# Recognition of an Rrf2 family regulator by a helical minibinder

The site on this Rrf2 family transcriptional regulator, from the Terrabacteria group, posed a problem of mixed chemistry. Its helices exposed nonpolar side chains among polar and charged ones, and an arginine-bearing loop lay alongside. A binder had to cover the nonpolar surface while accommodating groups that would otherwise be satisfied by water.

Target sequence, possibly a single domain of the protein: MQLTRRAEYAIRTMLDIASNLDDQPLMSKEIAARQDIPPNFLIQIVPELRSAGLIHTVRGSGGGIYLTKKPSEITLRYIVEAIEGPIALNQCLIGDASCERKPRCPVHEVWALAQKQMLAVLEATTLAGLVDQSQSGKKASKTSAPTDVAGKINNEVELEV

Starting binder, 79 residues: SDEDEAWEEYDEYLDEYGDYLNEFFRQNPEFLDEDMSEEEFLALAQQFLEENPEELDEEEQGELQRIFMALFRLAQENQ

Folding the sequences together gives this model.
Amino acid sequence: MQLTRRAEYAIRTMLDIASNLDDQPLMSKEIAARQDIPPNFLIQIVPELRSAGLIHTVRGSGGGIYLTKKPSEITLRYIVEAIEGPIALNQCLIGDASCERKPRCPVHEVWALAQKQMLAVLEATTLAGLVDQSQSGKKASKTSAPTDVAGKINNEVELEV
Amino acid sequence: SDEDEAWEEYDEYLDEYGDYLNEFFRQNPEFLDEDMSEEEFLALAQQFLEENPEELDEEEQGELQRIFMALFRLAQENQ
């Protein structure tokens, strides 16, 4: 399974907003420029993020984009599902399963477990944690332990605040 | 520039029309991934407005036209 480009750009958008809270309201052109997001993607992503309650907007001169929730309350799962809908590793895990083998399928149980673990990681990963990780990298030299940080974040609840 | 003006129009009216834009993109996914002439865009926008009939006053009609033109300009800048 591969995240779509829309999901990738939506995550970049939310990270950009959370990284620039002191400069709110933010303008869509500036987000696109800072994050290398093509305009044709951003113009569709912003209304989706707004509809999902992740950002809000103010009209007129002096208006723009605001983050609706604290970065610590925003998970990667929330952002991905706002764009992609419910995440499923396999078709047999989508709501009303139509696979006739499901009651006794040993492969179904493997997919269900894998999906549960993936969702747990996405749910434990907050926008605040990602912003802190990014800012720590900027303070420290580039060589200062990206692997150790990644290893310490993977399955533990280090990102909970 | 034309792109800067399009971004300003987009940001200005996003609050009022954001849900409407979201529905437009949902119904018209090909708009954002293909080259489209201005004539083709106008037909697509007109069809969308006919399928989503709201009683719009002249100011609202003008605002929707401006934001749809901004969408067209922004989508073409990546082509």

All structures and effects on binding were computed, and none was measured. Each design was made from the template, the best design up to that point, and compared with it.

## Helix 1 across the site

Changing Y to F at position 10 was predicted to be neutral for binding. The binder's Y10 had rested on target S28 and I43 and hydrogen-bonded to the I43 backbone. Phenylalanine lost that bond but extended its packing to target V46 and P47, plausibly an even trade. The template was unchanged.

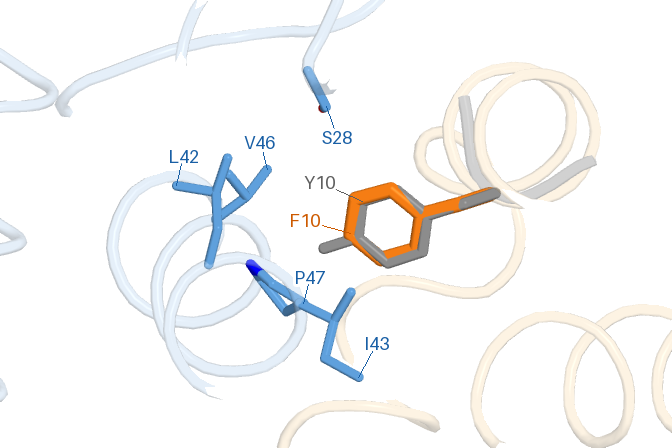
Y to F at position 10, with the old side chain in gray, the new one in orange, and target S28, L42, I43, V46 and P47 in blue. Here and below, any dashes link polar atoms that lie close in one sampled model; the description keeps to bonds found in a majority of the models.

Carrying D to Q at position 15 and D to K at position 19, the binder formed a weaker predicted interaction than the template. Both aspartates had made salt bridges with target R50. Q15 retained backbone hydrogen bonding, but K19 found no lasting partner. Removing both negative charges and placing a positive one near the arginine probably cost binding, and the pair was dropped.

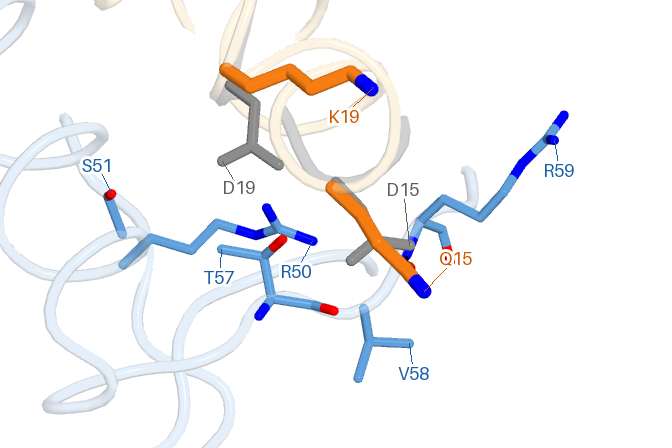
D to Q at position 15 and D to K at position 19, near target R50, T57 and R59.

## Helices 2 and 4 around target N40 and I43

With L to V at position 71 and N to S at position 78, the binder was predicted to hold the target more tightly. V71 lay against target I43 as the leucine had. N78 had touched target P38, P39 and N40, whereas serine confined itself to N40 and bonded to its backbone. The binder's E12 also gained a backbone hydrogen bond with target G60. The smaller side chains may have let the binder settle differently, though neither could be credited alone. This design became the template.

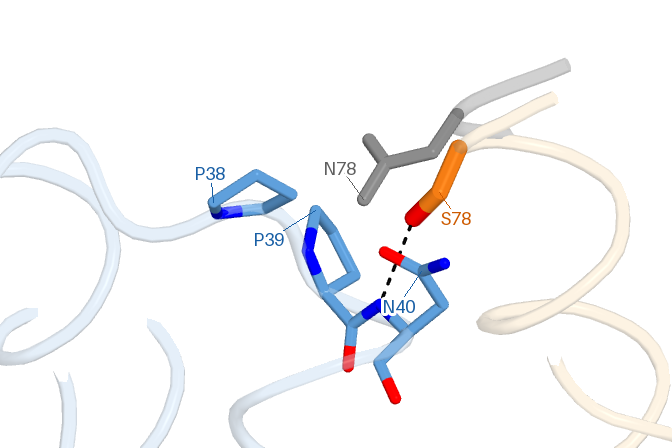
N to S at position 78, beside target P38, P39 and N40.

Replacing L with I at position 74 made predicted binding no different. Both isomers covered target P39 and I43, suggesting that this nonpolar contact tolerated either branching pattern. The leucine stayed.

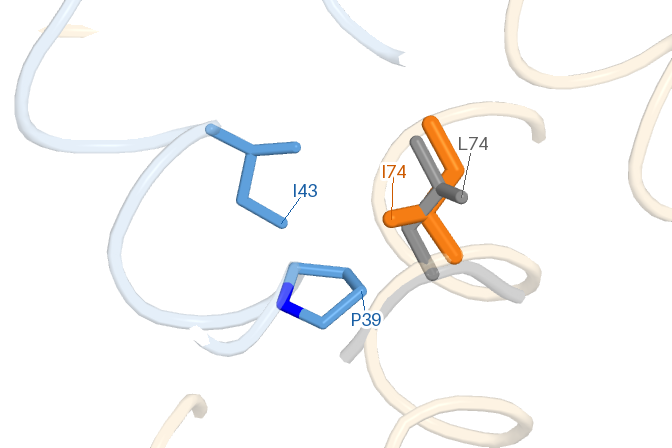
L to I at position 74, with target P39 and I43.

The variant with L to N at position 32, in helix 2, was classed as preserving predicted affinity. Leucine had contacted target I43 and Q44 and made a backbone hydrogen bond to N40, while asparagine only grazed N40 and Q44. Those contacts apparently contributed little, and the template stood.

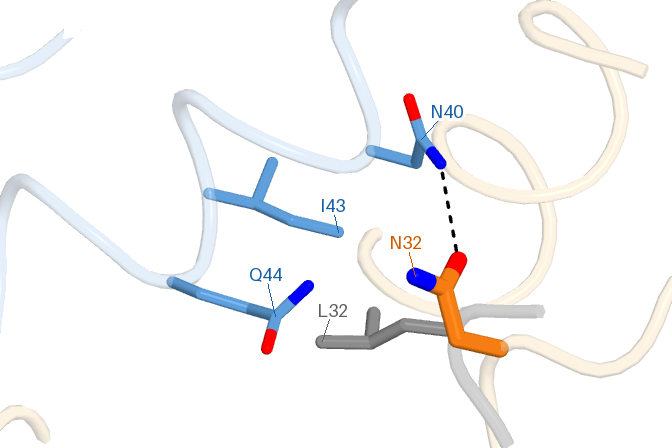
L to N at position 32, near target N40, I43 and Q44.

## Helix 1 beside target R50 and the R59 loop

The change of D to N at position 15 had a neutral computed effect. Asparagine gave up the salt bridge but hydrogen-bonded to both target R50 and T57. A charge here seemed dispensable, perhaps because the binder's D19 remained available to R50. The substitution was not kept.

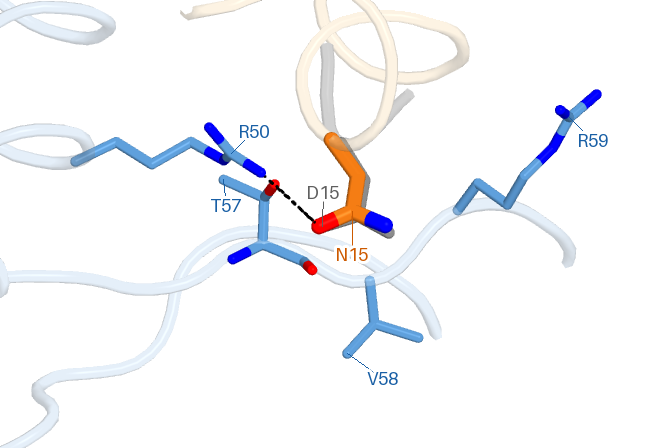
D to N at position 15, with target R50, T57, V58 and R59.

With E to Q at position 12, the modelled interaction matched that of the template, which was retained. Glutamine no longer touched target S61 but preserved the bond to G60. That bond joined two backbones and so needed no side-chain charge.

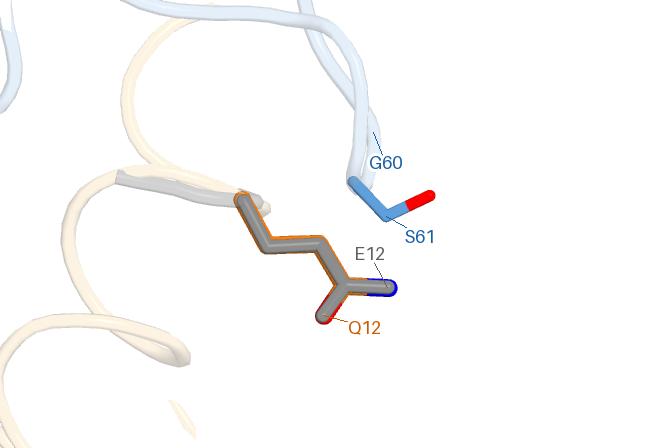
E to Q at position 12, beside target G60 and S61.

Once E to I at position 12 and G to H at position 18 were introduced, the binder was expected to bind far more loosely. I12 lost the hold on target G60 and S61. Histidine, replacing a glycine that had scarcely reached target P47 and R50, pressed on both and hydrogen-bonded to R50. The binder shifted, and its W7 left target L42 and I43. Added bulk at position 18 may have displaced the helix, although the loss at position 12 could also have been responsible. Both were discarded.

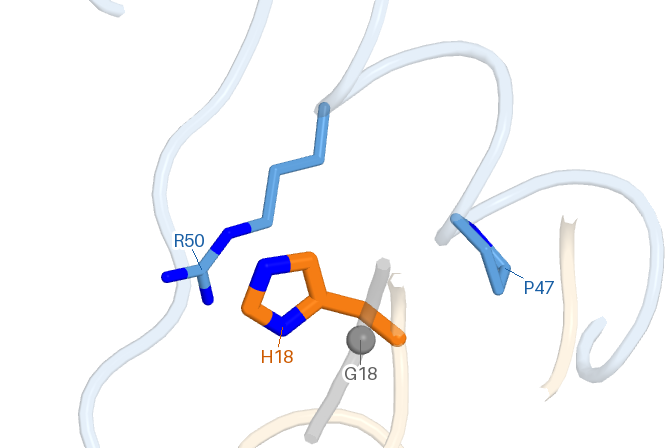
G to H at position 18, with target P47 and R50.

Together, D to S at position 15 and E to V at position 63 made predicted binding weaker and were not retained. Serine abandoned target R50 and T57 for R59, while valine, in helix 4, lost the glutamate's salt bridge to R59. Again the binder moved, drawing its W7 off target L42 and I43. Losing a charged partner for each arginine may have loosened its placement.

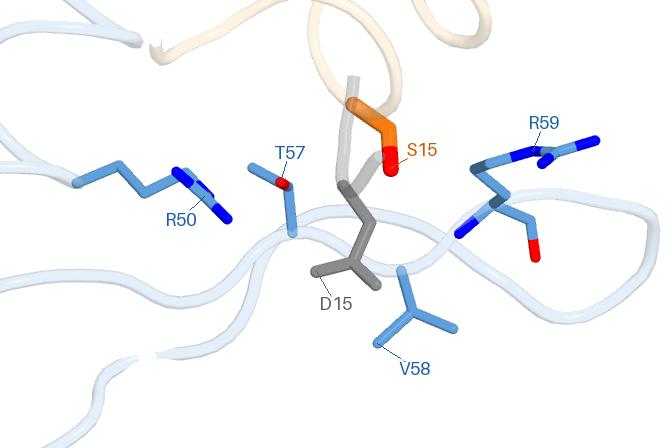
D to S at position 15, near target R50, T57, V58 and R59.

## Helix 1 over target S28 and I43

The variant with Y to S at position 10 was classed as sharply lowering predicted affinity, and it was set aside. No reliable bound arrangement emerged. Since phenylalanine had been tolerated and serine offered only a hydroxyl, the ring covering target S28 and I43 appeared to be the important part of tyrosine.

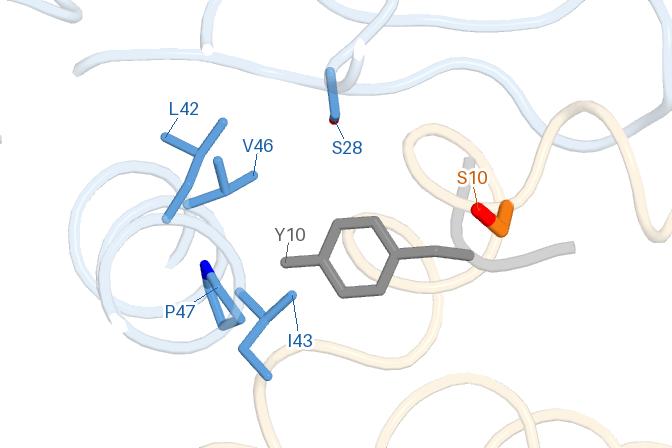
Y to S at position 10, laid onto the earlier design's pose, with target S28, L42, I43, V46 and P47.

Changing Y to V at position 10 and D to V at position 11 hurt predicted binding greatly. V10 made no persistent contact, and V11 lost the aspartate's hydrogen bonds to target S28, merely brushing T57, V58 and R59. The binder's W7 also left target K29, A32 and P39. Nonpolar character alone seemed unable to replace a ring and a hydrogen-bond acceptor, though their shares were not separated. Neither valine was kept.

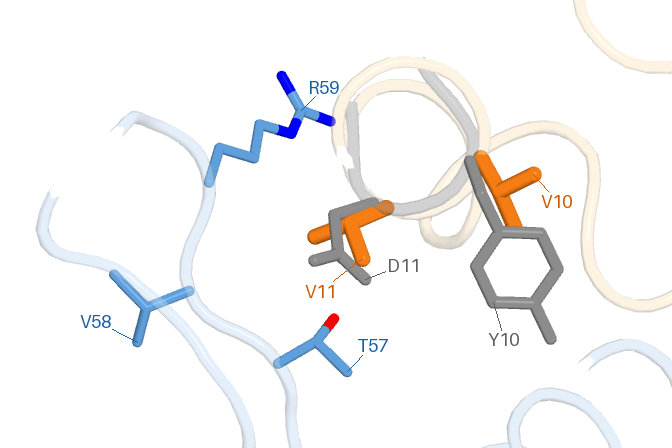
D to V at position 11 and Y to V at position 10, with the old binder laid onto the new pose, near target T57, V58 and R59.

## The rim of the interface

Bearing E to R at position 3 and E to L at position 16, the binder formed a computed interaction comparable to the template's. Position 3 went from grazing target P39 to having no regular contact. L16 lay against target R59 in place of a salt bridge, while the binder's E12 paired with that arginine, possibly compensating. The template was unchanged.

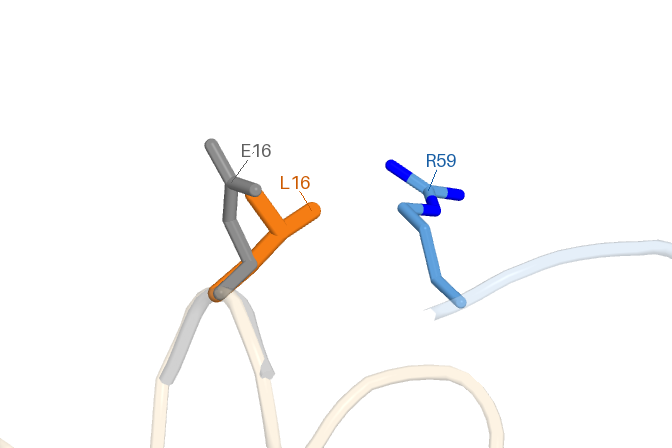
E to L at position 16, beside target R59.

After S to V at position 78, the binder was predicted to bind as before. Valine lost both the packing on target N40 and the hydrogen bond to its backbone, so the earlier gain from positions 71 and 78 probably did not depend on that bond. Serine remained.

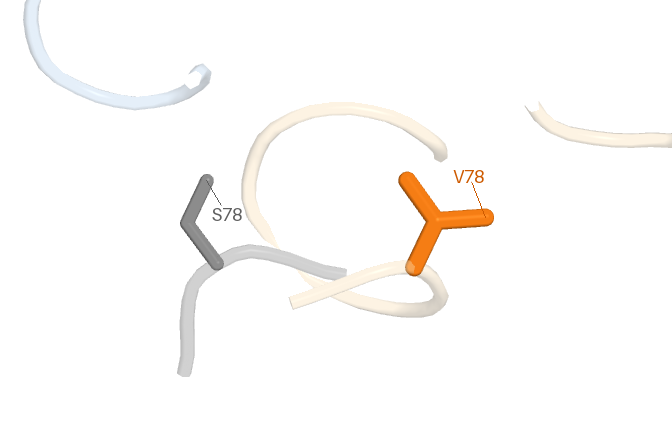
S to V at position 78, with the old binder laid onto the new pose and no target residue close enough to be drawn.

Substituting N to I at position 22 made predicted binding stronger. Both residues lay on target P47 and E48, but isoleucine offered a nonpolar surface to the proline ring and the glutamate's methylene groups. It probably also avoided the cost of partly burying an amide. Elsewhere, the binder's E12 gained a salt bridge with target R59. This design became the template.

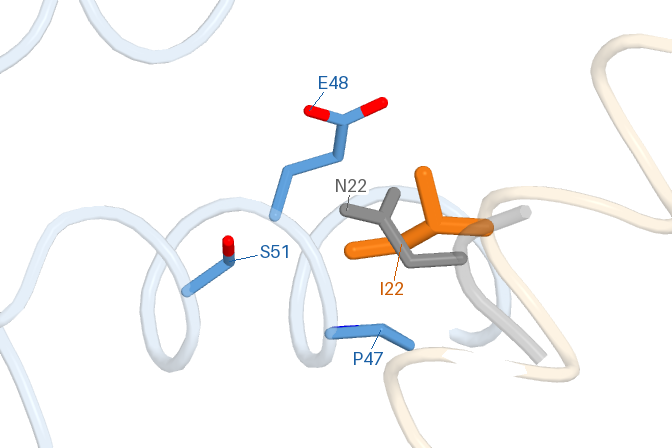
N to I at position 22, with target P47, E48 and S51.

## The nonpolar patch from target P39 to P47

The variant combining Y to F at position 10 with E to D at position 23 was classed as maintaining predicted affinity. F10 again traded the hydrogen bond to target I43 for contact with V46 and P47, and neither acid at position 23 engaged the target consistently. A new salt bridge from binder R26 to target E48 brought no evident net gain, and the template stood.

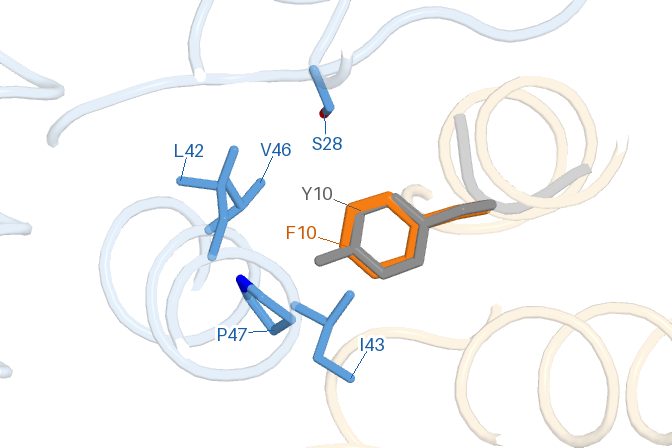
Y to F at position 10, with target S28, L42, I43, V46 and P47.

Changing W to D at position 7 severely hurt predicted binding, and the complex could not be modelled with confidence. The indole had spanned target S28, K29, A32, P39, L42 and I43. A short, charged side chain could not cover this largely nonpolar surface and would be costly to bury there. Tryptophan was retained.

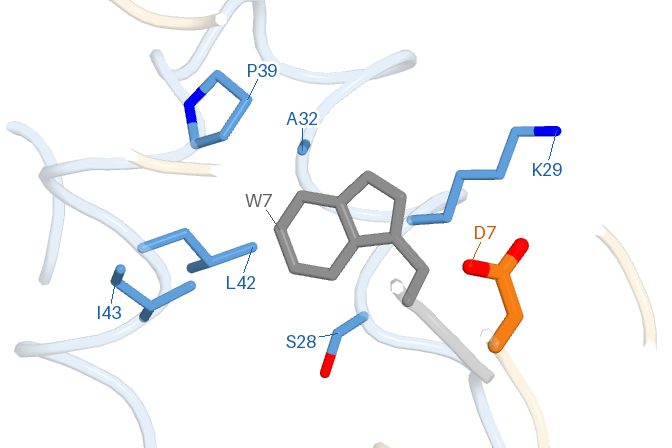
W to D at position 7, laid onto the earlier design's pose, with target S28, K29, A32, P39, L42 and I43.

Carrying L to F at position 32 and L to A at position 74, the binder made a weaker modelled interaction than the template. F32 extended the packing from target Q44 to N40 and I43, but A74 hardly reached P39 and I43, which leucine had covered. The gap left by alanine was a plausible cause, although a poor fit of the phenylalanine could not be excluded. The pair was dropped.

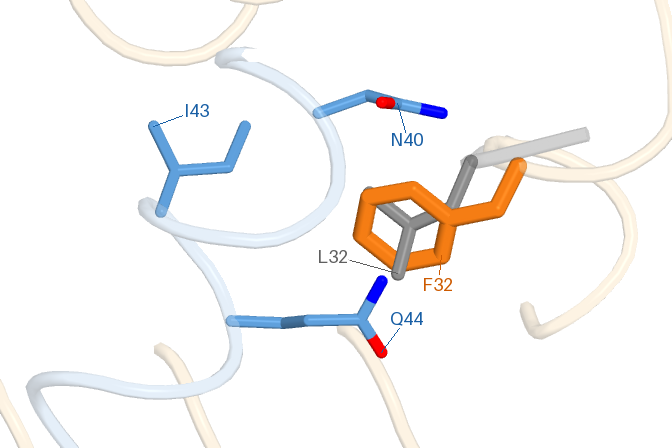
L to F at position 32, beside target N40, I43 and Q44.

With Y to F at position 10 alone, now on the template containing I22, the binder was expected to bind as tightly as before. The ring once more reached target V46 and P47 while losing the bond to I43, further evidence that the hydroxyl was optional. Tyrosine stayed.

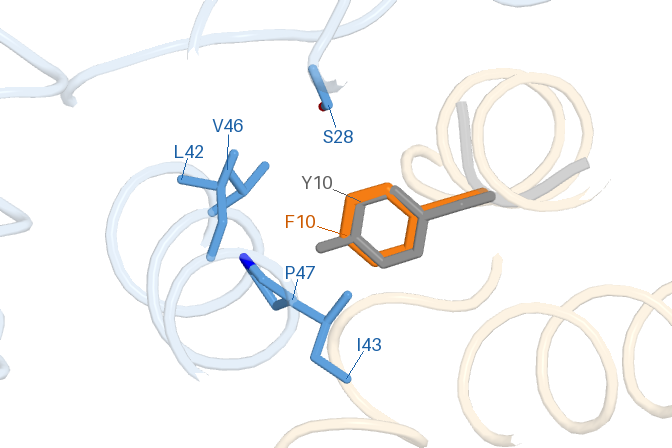
Y to F at position 10, among target S28, L42, I43, V46 and P47.

## The binder backbone at target R50 and T57

Replacing D with G at position 15 made no difference to predicted binding, and the template was retained. Glycine lost the salt bridge and the packing but formed backbone hydrogen bonds to target R50 and T57. The main chain apparently sufficed here. The earlier losses involving this position may therefore have owed more to the accompanying substitutions at positions 19 and 63.

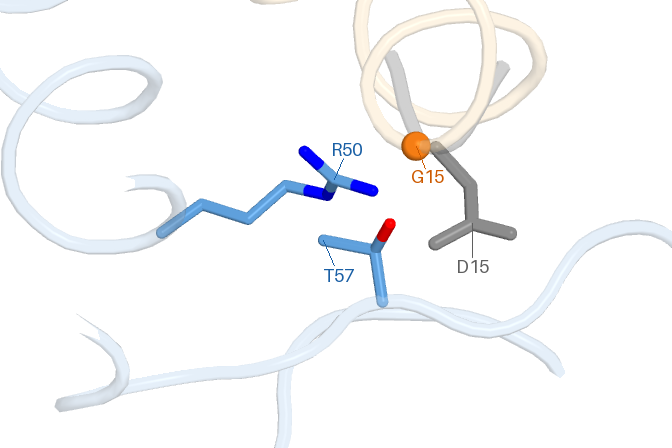
D to G at position 15, with target R50 and T57.

## The assembled interface

The best design carried L to V at position 71, N to S at position 78 and N to I at position 22. Its interface was modelled with confidence, and its predicted binding was far better than that of the starting binder.

Final sequence: SDEDEAWEEYDEYLDEYGDYLIEFFRQNPEFLDEDMSEEEFLALAQQFLEENPEELDEEEQGELQRIFMAVFRLAQESQ

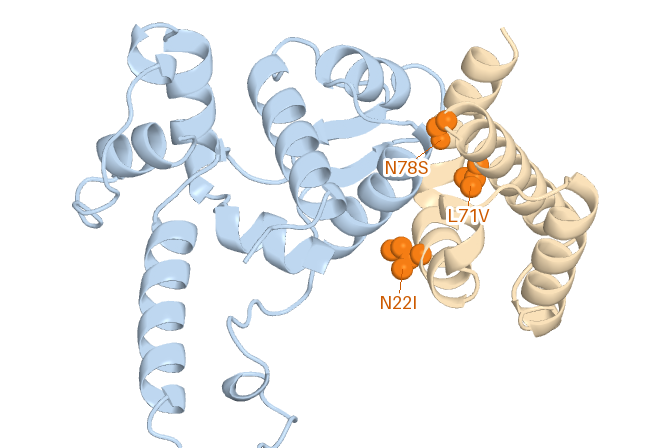
The whole final complex, with the target in pale blue, the binder in pale orange and the side chains that differ from the start as orange spheres.

The predictions favored an interface built on two aromatic residues of binder helix 1: tryptophan at position 7, spread from target S28 to I43, and tyrosine or phenylalanine at position 10, over I43. Around these, they favored isoleucine at position 22 against target P47 and E48, leucine or isoleucine at position 74 against P39 and I43, and the smaller pair V71 and S78.

On the polar side, the best models retained binder D11 at target S28, D19 at R50 and E63 at R59, although none was tested alone. Binder positions 12, 15, 16, 32 and 78 each tolerated the loss of a charge or a contact. The predictions argued most clearly against small polar replacements for either aromatic residue. Less certainly, because these came from paired substitutions, they disfavored bulk at position 18, alanine at position 74, a positive charge at position 19, and removing two acidic partners of the target's arginines at once.